# Side-chain swaps in an antibody Fv against bleomycin resistance protein

Target, bleomycin resistance protein: MSQTVIPQLRMRHADTTLPFYVQGLGFVVDWEHRFEPGFPLFAQLTRDGQTIFLTEHSGDCEVGGAVYFIVEDVDALHRAFSAAGVPIEQPPHDTEWGSREMLLRDPDGNRLRFATDAS

Starting Fv, with heavy (HC) and light (LC) chains each numbered sequentially: VH: QVQLVQSGAEVKKPGSSVKVSCKASGYTYPLEYYSWVRQAPGQGLEYLGIIDYLEDITNYNEKFKGRVTITADKSTSTAYMELSSLRSEDTAVYYCARDPFNPLTAEGEPQVWGQGTMVTVSS VL: DVVMTQSPLSLPVTLGQPASISCRSSQSLLTSSGKTYFYWFQQRPGQSPRRLIYEVSKRASGVPDRFSGSGSGTDFTLKISRVEAEDVGVYYCMQSVSSSHTFGQGTKLEIK

All structures and binding effects described here came from computational prediction, not from laboratory measurement.

## Round 1: LC A60D

LC A60, in CDR-L2, had no lasting contact with the target. Swapping it for aspartate left computed binding essentially unchanged, and the starting sequence remained the working design. The aspartate also made no steady contact, so its charge probably lay too far away to matter.

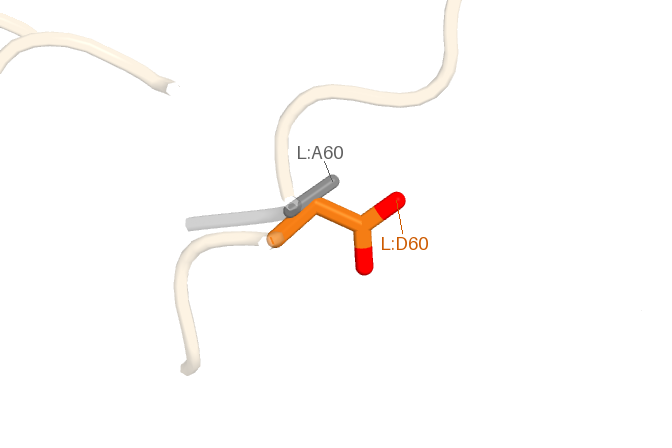
LC A60D, with the old side chain gray and the new one orange; target residues, blue in the close-ups, are here too distant to be drawn. In every panel, a dashed line is a polar contact in that particular model; the discussion ignores those that don't recur across predictions.

## Round 2: HC E55D

This swap shortened an acidic CDR-H2 side chain by one methylene. HC E55 had rested against target H57 and S58, with hydrogen bonds to S58 and to the backbone of S58 and G59. The modelled interaction got stronger, and the swap entered the working design.

HC D55 kept both backbone bonds and traded the bond to the target S58 side chain for one to H57. Target H57 also gained a hydrogen bond from HC D52 and contact with HC L54. The shorter acid probably let CDR-H2 fit more closely around this histidine.

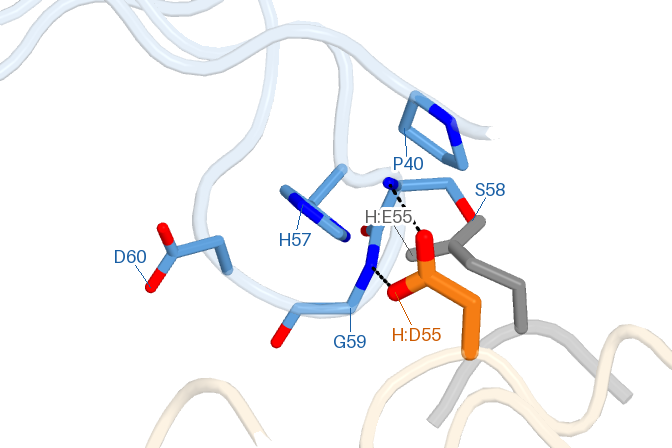
HC E55D beside target P40, H57, S58, G59 and D60.

## Round 3: HC P103W

Tryptophan replaced a CDR-H3 proline that lay against W31, F42 and F53, three aromatic residues on the target's strands. The swap was predicted to diminish binding and was dropped. HC W103 touched target F42 and D60 but not W31 or F53, suggesting that the indole was too large for the space the compact proline ring had occupied.

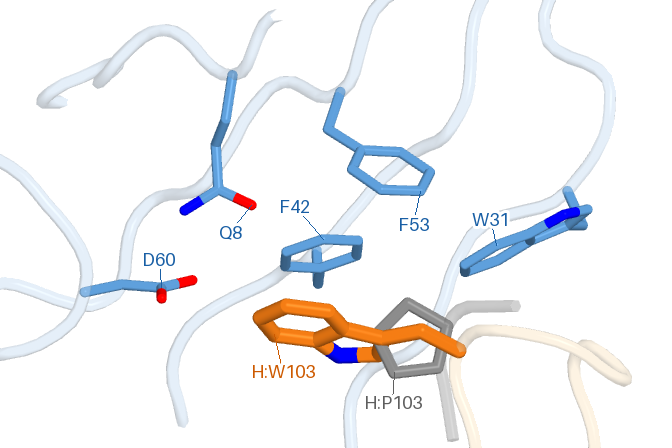
HC P103W with target Q8, W31, F42, F53 and D60.

## Round 4: HC G108L

HC G108, a CDR-H3 residue without a steady target contact, became leucine. Computed binding went up, and the swap was carried forward.

The leucine reached target F35, a loop residue that HC Y33, I50 and D99 also contacted. HC Y33 gained a hydrogen bond to target H33 and contact with H57, while HC D52 met target F39 and HC L54 left H57. Covering more of the F35 ring with a nonpolar group was the likely benefit.

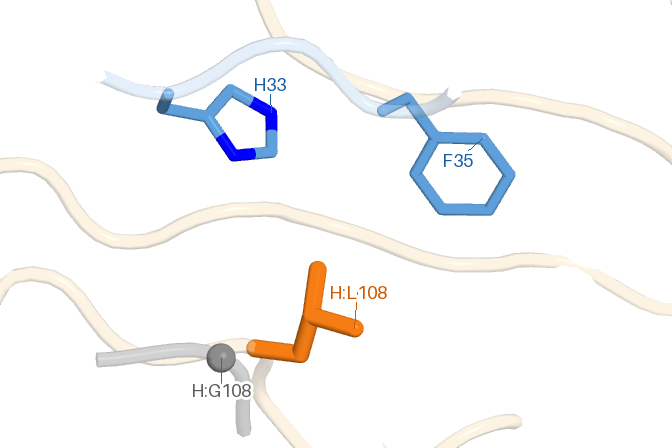
HC G108L next to target H33 and F35.

## Round 5: HC F101N

The ring of HC F101, in CDR-H3, lay against target W31 and H33. With asparagine in its place, the Fv was expected to be a weaker binder, so phenylalanine stayed. HC N101 only grazed target H57, and HC Y33 lost its hydrogen bond to target H33. HC P103 and L104 took up contacts with the vacated residues, but these apparently could not substitute for a broad aromatic face.

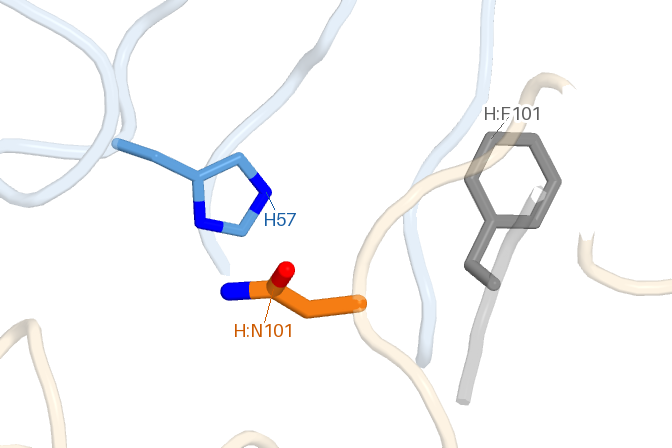
HC F101N near target H57, with the old binder overlaid on the new pose.

## Round 6: LC V97F

LC V97, in CDR-L3, just brushed target P37. Phenylalanine there made no appreciable difference to predicted binding and was not kept. The larger ring still only skimmed P37, so it probably buried little extra surface.

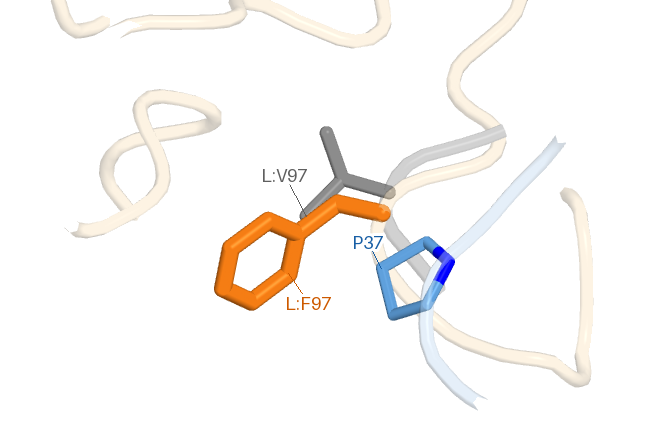
LC V97F beside target P37.

## Round 7: LC Y37V

Valine replaced a CDR-L1 tyrosine that hydrogen-bonded to the backbone of target R34 and leaned on E36 and P37. The modelled interaction held about level, and the working design stayed as it was. LC V37 made no lasting contact, and LC K35 lost its bond to the target E32 backbone. These light-chain contacts seemed to contribute little net strength.

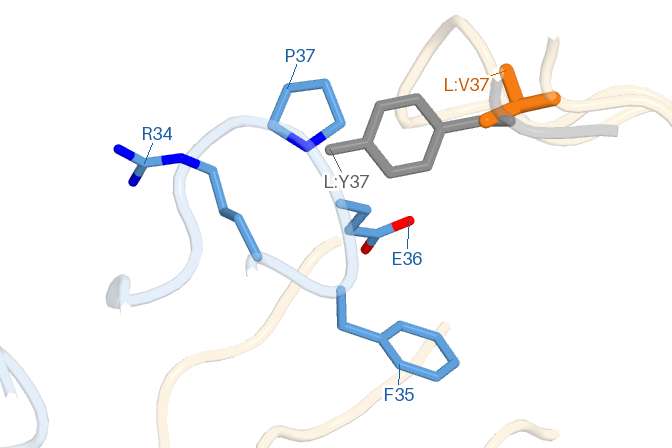
LC Y37V with target R34, F35, E36 and P37.

## Round 8: HC P103W

This swap now came in a design carrying HC L108, where HC P103 touched target F42 and F53. Computed binding went down, and proline was retained. Tryptophan again met target F42 and D60 and gave up F53. The same result in two backgrounds supported the inference that a bulky ring fitted poorly here.

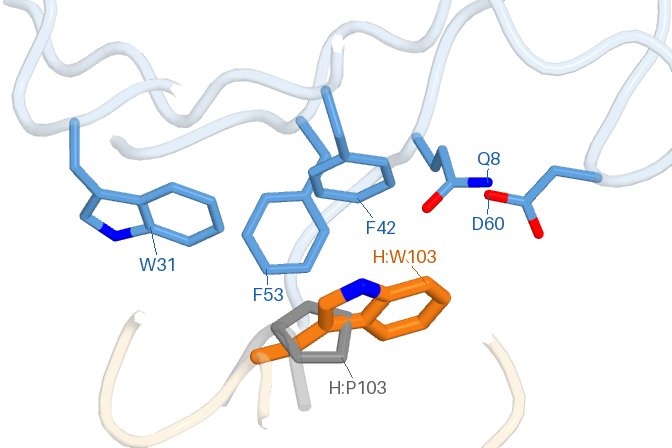
HC P103W among target Q8, W31, F42, F53 and D60.

## Round 9: HC I50D

HC I50, in CDR-H2, sat against target F35 and F39 before being swapped for aspartate. The variant was predicted to bind more weakly and was set aside. HC D50 lost both ring contacts and lay close to the negatively charged target E36, while HC Y33 shifted from target H33 and H57 to E36. Lost nonpolar packing and charge repulsion probably both contributed.

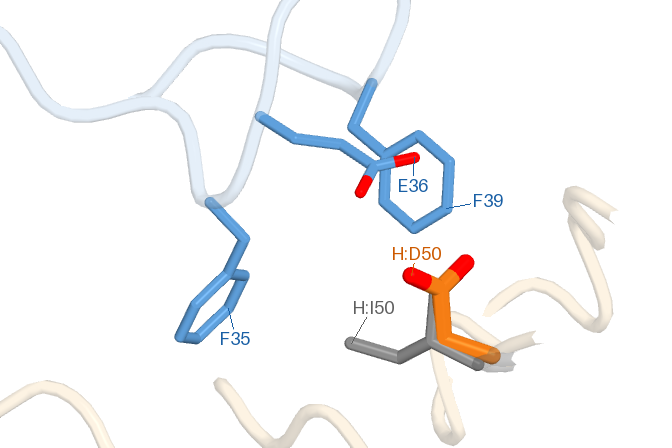
HC I50D with target F35, E36 and F39.

## Round 10: HC P30I

Isoleucine took the place of a CDR-H1 proline in glancing contact with target D60. Computed binding hardly moved, and the proline stayed. HC I30 touched D60 just as lightly, and the acidic neighbour presumably offered little to a larger hydrocarbon group.

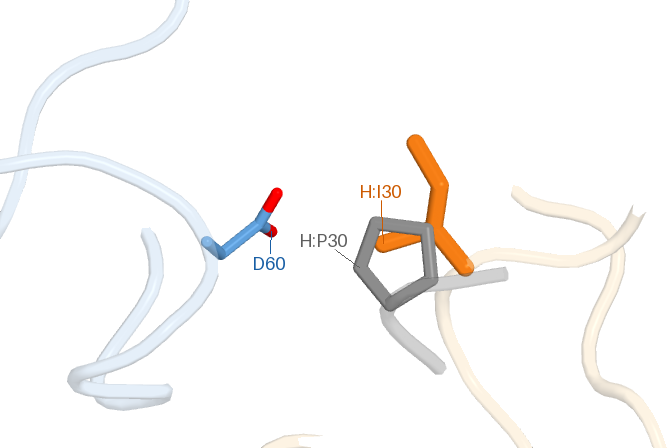
HC P30I near target D60.

## Round 11: HC I50E

Here glutamate replaced the isoleucine that contacted target F35 and F39. The modelled interaction got weaker, leaving HC I50 in the working design. The longer acid still reached target F39, but it lost F35 and also approached E36. Hydrogen bonds from HC Y33 to target H33 and from HC D52 to target H57 disappeared. Both acids thus pointed to a site poorly suited to negative charge.

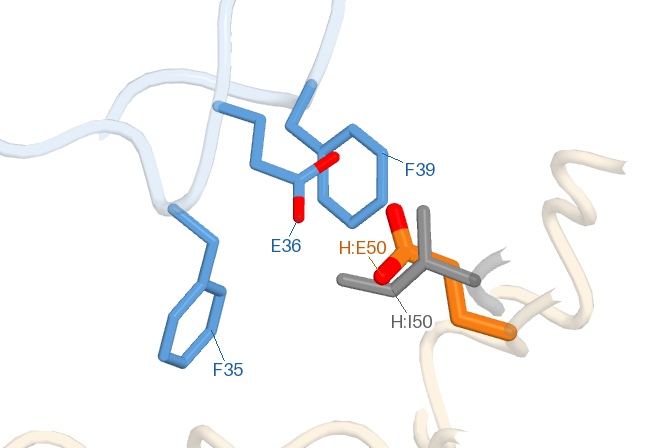
HC I50E beside target F35, E36 and F39.

## Round 12: LC V97T

LC V97, at the fringe of target P37, was swapped for the similarly shaped but polar threonine. The Fv was expected to bind about as well as before, and valine remained. LC T97 only brushed target E36 and P37. Together with the phenylalanine variant, this suggested a peripheral position tolerant of both bulk and polarity.

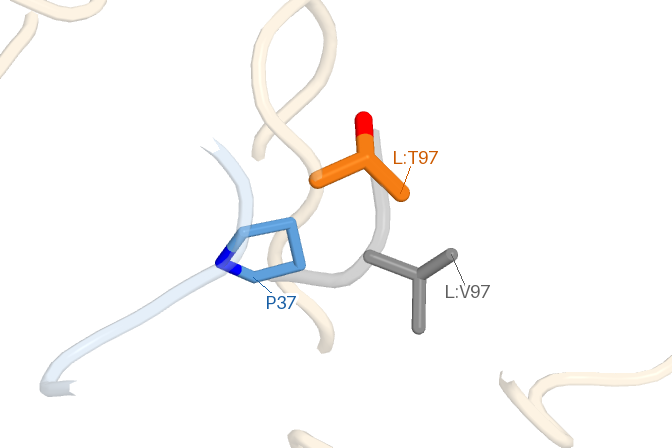
LC V97T near target P37, with the old binder overlaid on the new pose.

## Round 13: HC L31N

HC L31, in CDR-H1, spanned target F42 and H57. Swapping it for asparagine was predicted to diminish binding, so leucine was kept. HC N31 held on to target F42 but not H57; HC Y33 also lost its bond to target H33, and HC D52 its contact with target F39. The polar amide was probably a poorer filler between the two rings.

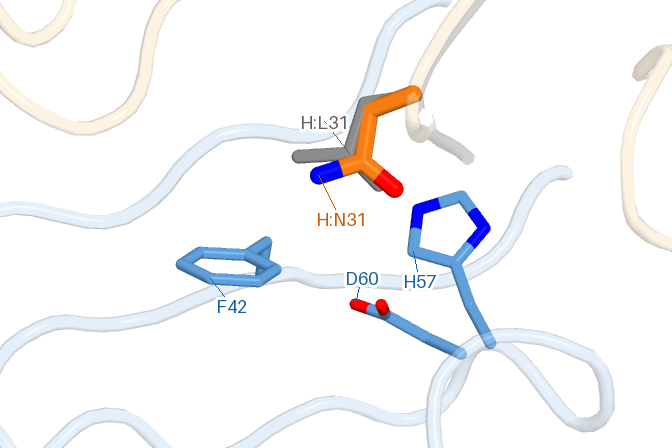
HC L31N with target F42, H57 and D60.

## Round 14: LC Y37F

This swap removed the hydroxyl from the tyrosine that bonded to the target R34 backbone and touched E36 and P37. Predicted binding was much the same, and the swap was not adopted. LC F37 merely grazed target F35. As with valine, the tyrosine's contacts appeared dispensable.

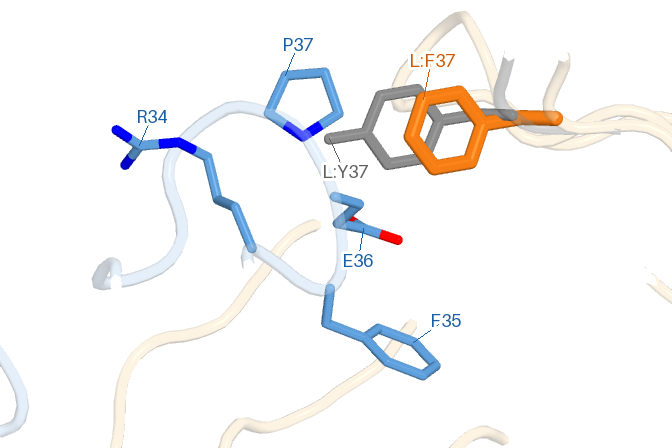
LC Y37F alongside target R34, F35, E36 and P37.

## Round 15: HC P100V

HC P100, in CDR-H3, made no steady contact with the target. With valine there, the Fv was predicted to bind more tightly and became the working design. Valine made no steady contact either, and HC L54 lost touch with target D60, so the contacts did not explain the gain. Releasing proline's backbone constraint may have eased the loop's fit.

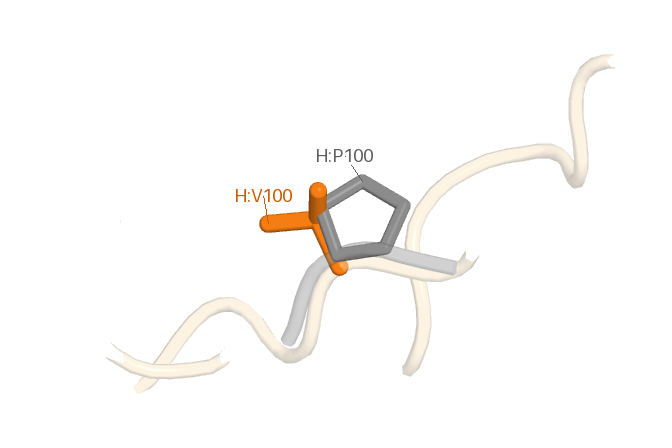
HC P100V, with no target residue near enough to be drawn.

## Round 16: HC L108F

Phenylalanine replaced the CDR-H3 leucine resting on target F35. The modelled interaction was about equally strong, and leucine stayed. HC F108 kept the F35 contact and added one with target H33. Either nonpolar side chain seemed sufficient to cover F35, which glycine had not reached.

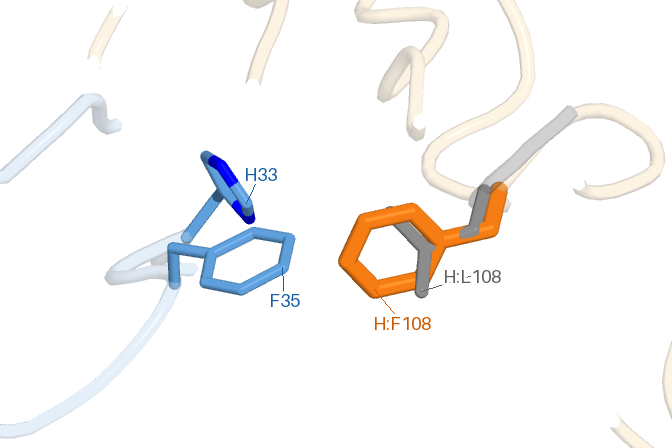
HC L108F next to target H33 and F35.

## Round 17: LC T31Y

LC T31, a CDR-L1 residue with no persistent target contact, became tyrosine. Computed binding showed no clear change, and threonine was retained. The new ring lay against target P37, and LC K35 moved its backbone hydrogen bond from target E32 to R34. Extra contact on this side of the site apparently added little.

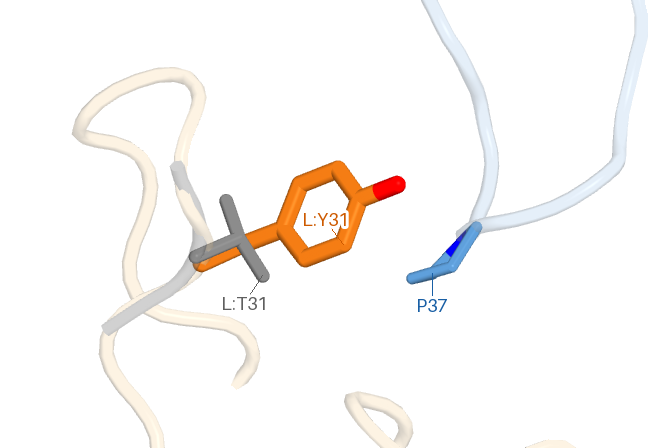
LC T31Y beside target P37.

## The final design and what the predictions favored

The best design overall carried HC E55D/P100V/G108L. It was expected to be a far stronger binder than the starting Fv, and its interface was modelled with confidence.

Final Fv: VH: QVQLVQSGAEVKKPGSSVKVSCKASGYTYPLEYYSWVRQAPGQGLEYLGIIDYLDDITNYNEKFKGRVTITADKSTSTAYMELSSLRSEDTAVYYCARDVFNPLTAELEPQVWGQGTMVTVSS VL: DVVMTQSPLSLPVTLGQPASISCRSSQSLLTSSGKTYFYWFQQRPGQSPRRLIYEVSKRASGVPDRFSGSGSGTDFTLKISRVEAEDVGVYYCMQSVSSSHTFGQGTKLEIK

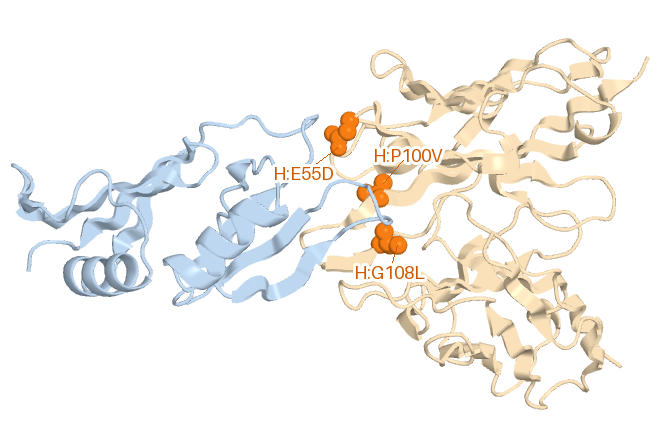
The whole final complex, with the target pale blue, the binder pale orange and the side chains that differ from the start as orange spheres.

The predictions favored an interface carried by the heavy chain, with nonpolar groups fitted to the target's aromatic rings. That meant isoleucine at HC 50 against target F35 and F39, leucine or phenylalanine at HC 108 over target F35, and leucine at HC 31 between target F42 and H57. It also meant an aromatic ring at HC 101 against target W31 and H33, and a compact proline at HC 103 against target F42 and F53.

At the target's H57–G59 loop, the models preferred short-reach hydrogen bonding, with aspartate rather than glutamate at HC 55, accompanied by HC D52. Valine was favored over proline at HC 100 despite making no direct contact.

The swaps to avoid, by these predictions, were an acid at HC 50 near target E36, asparagine at HC 31 or 101, and tryptophan at HC 103. HC 30 and the light-chain positions tested tolerated their swaps but offered no predicted gain.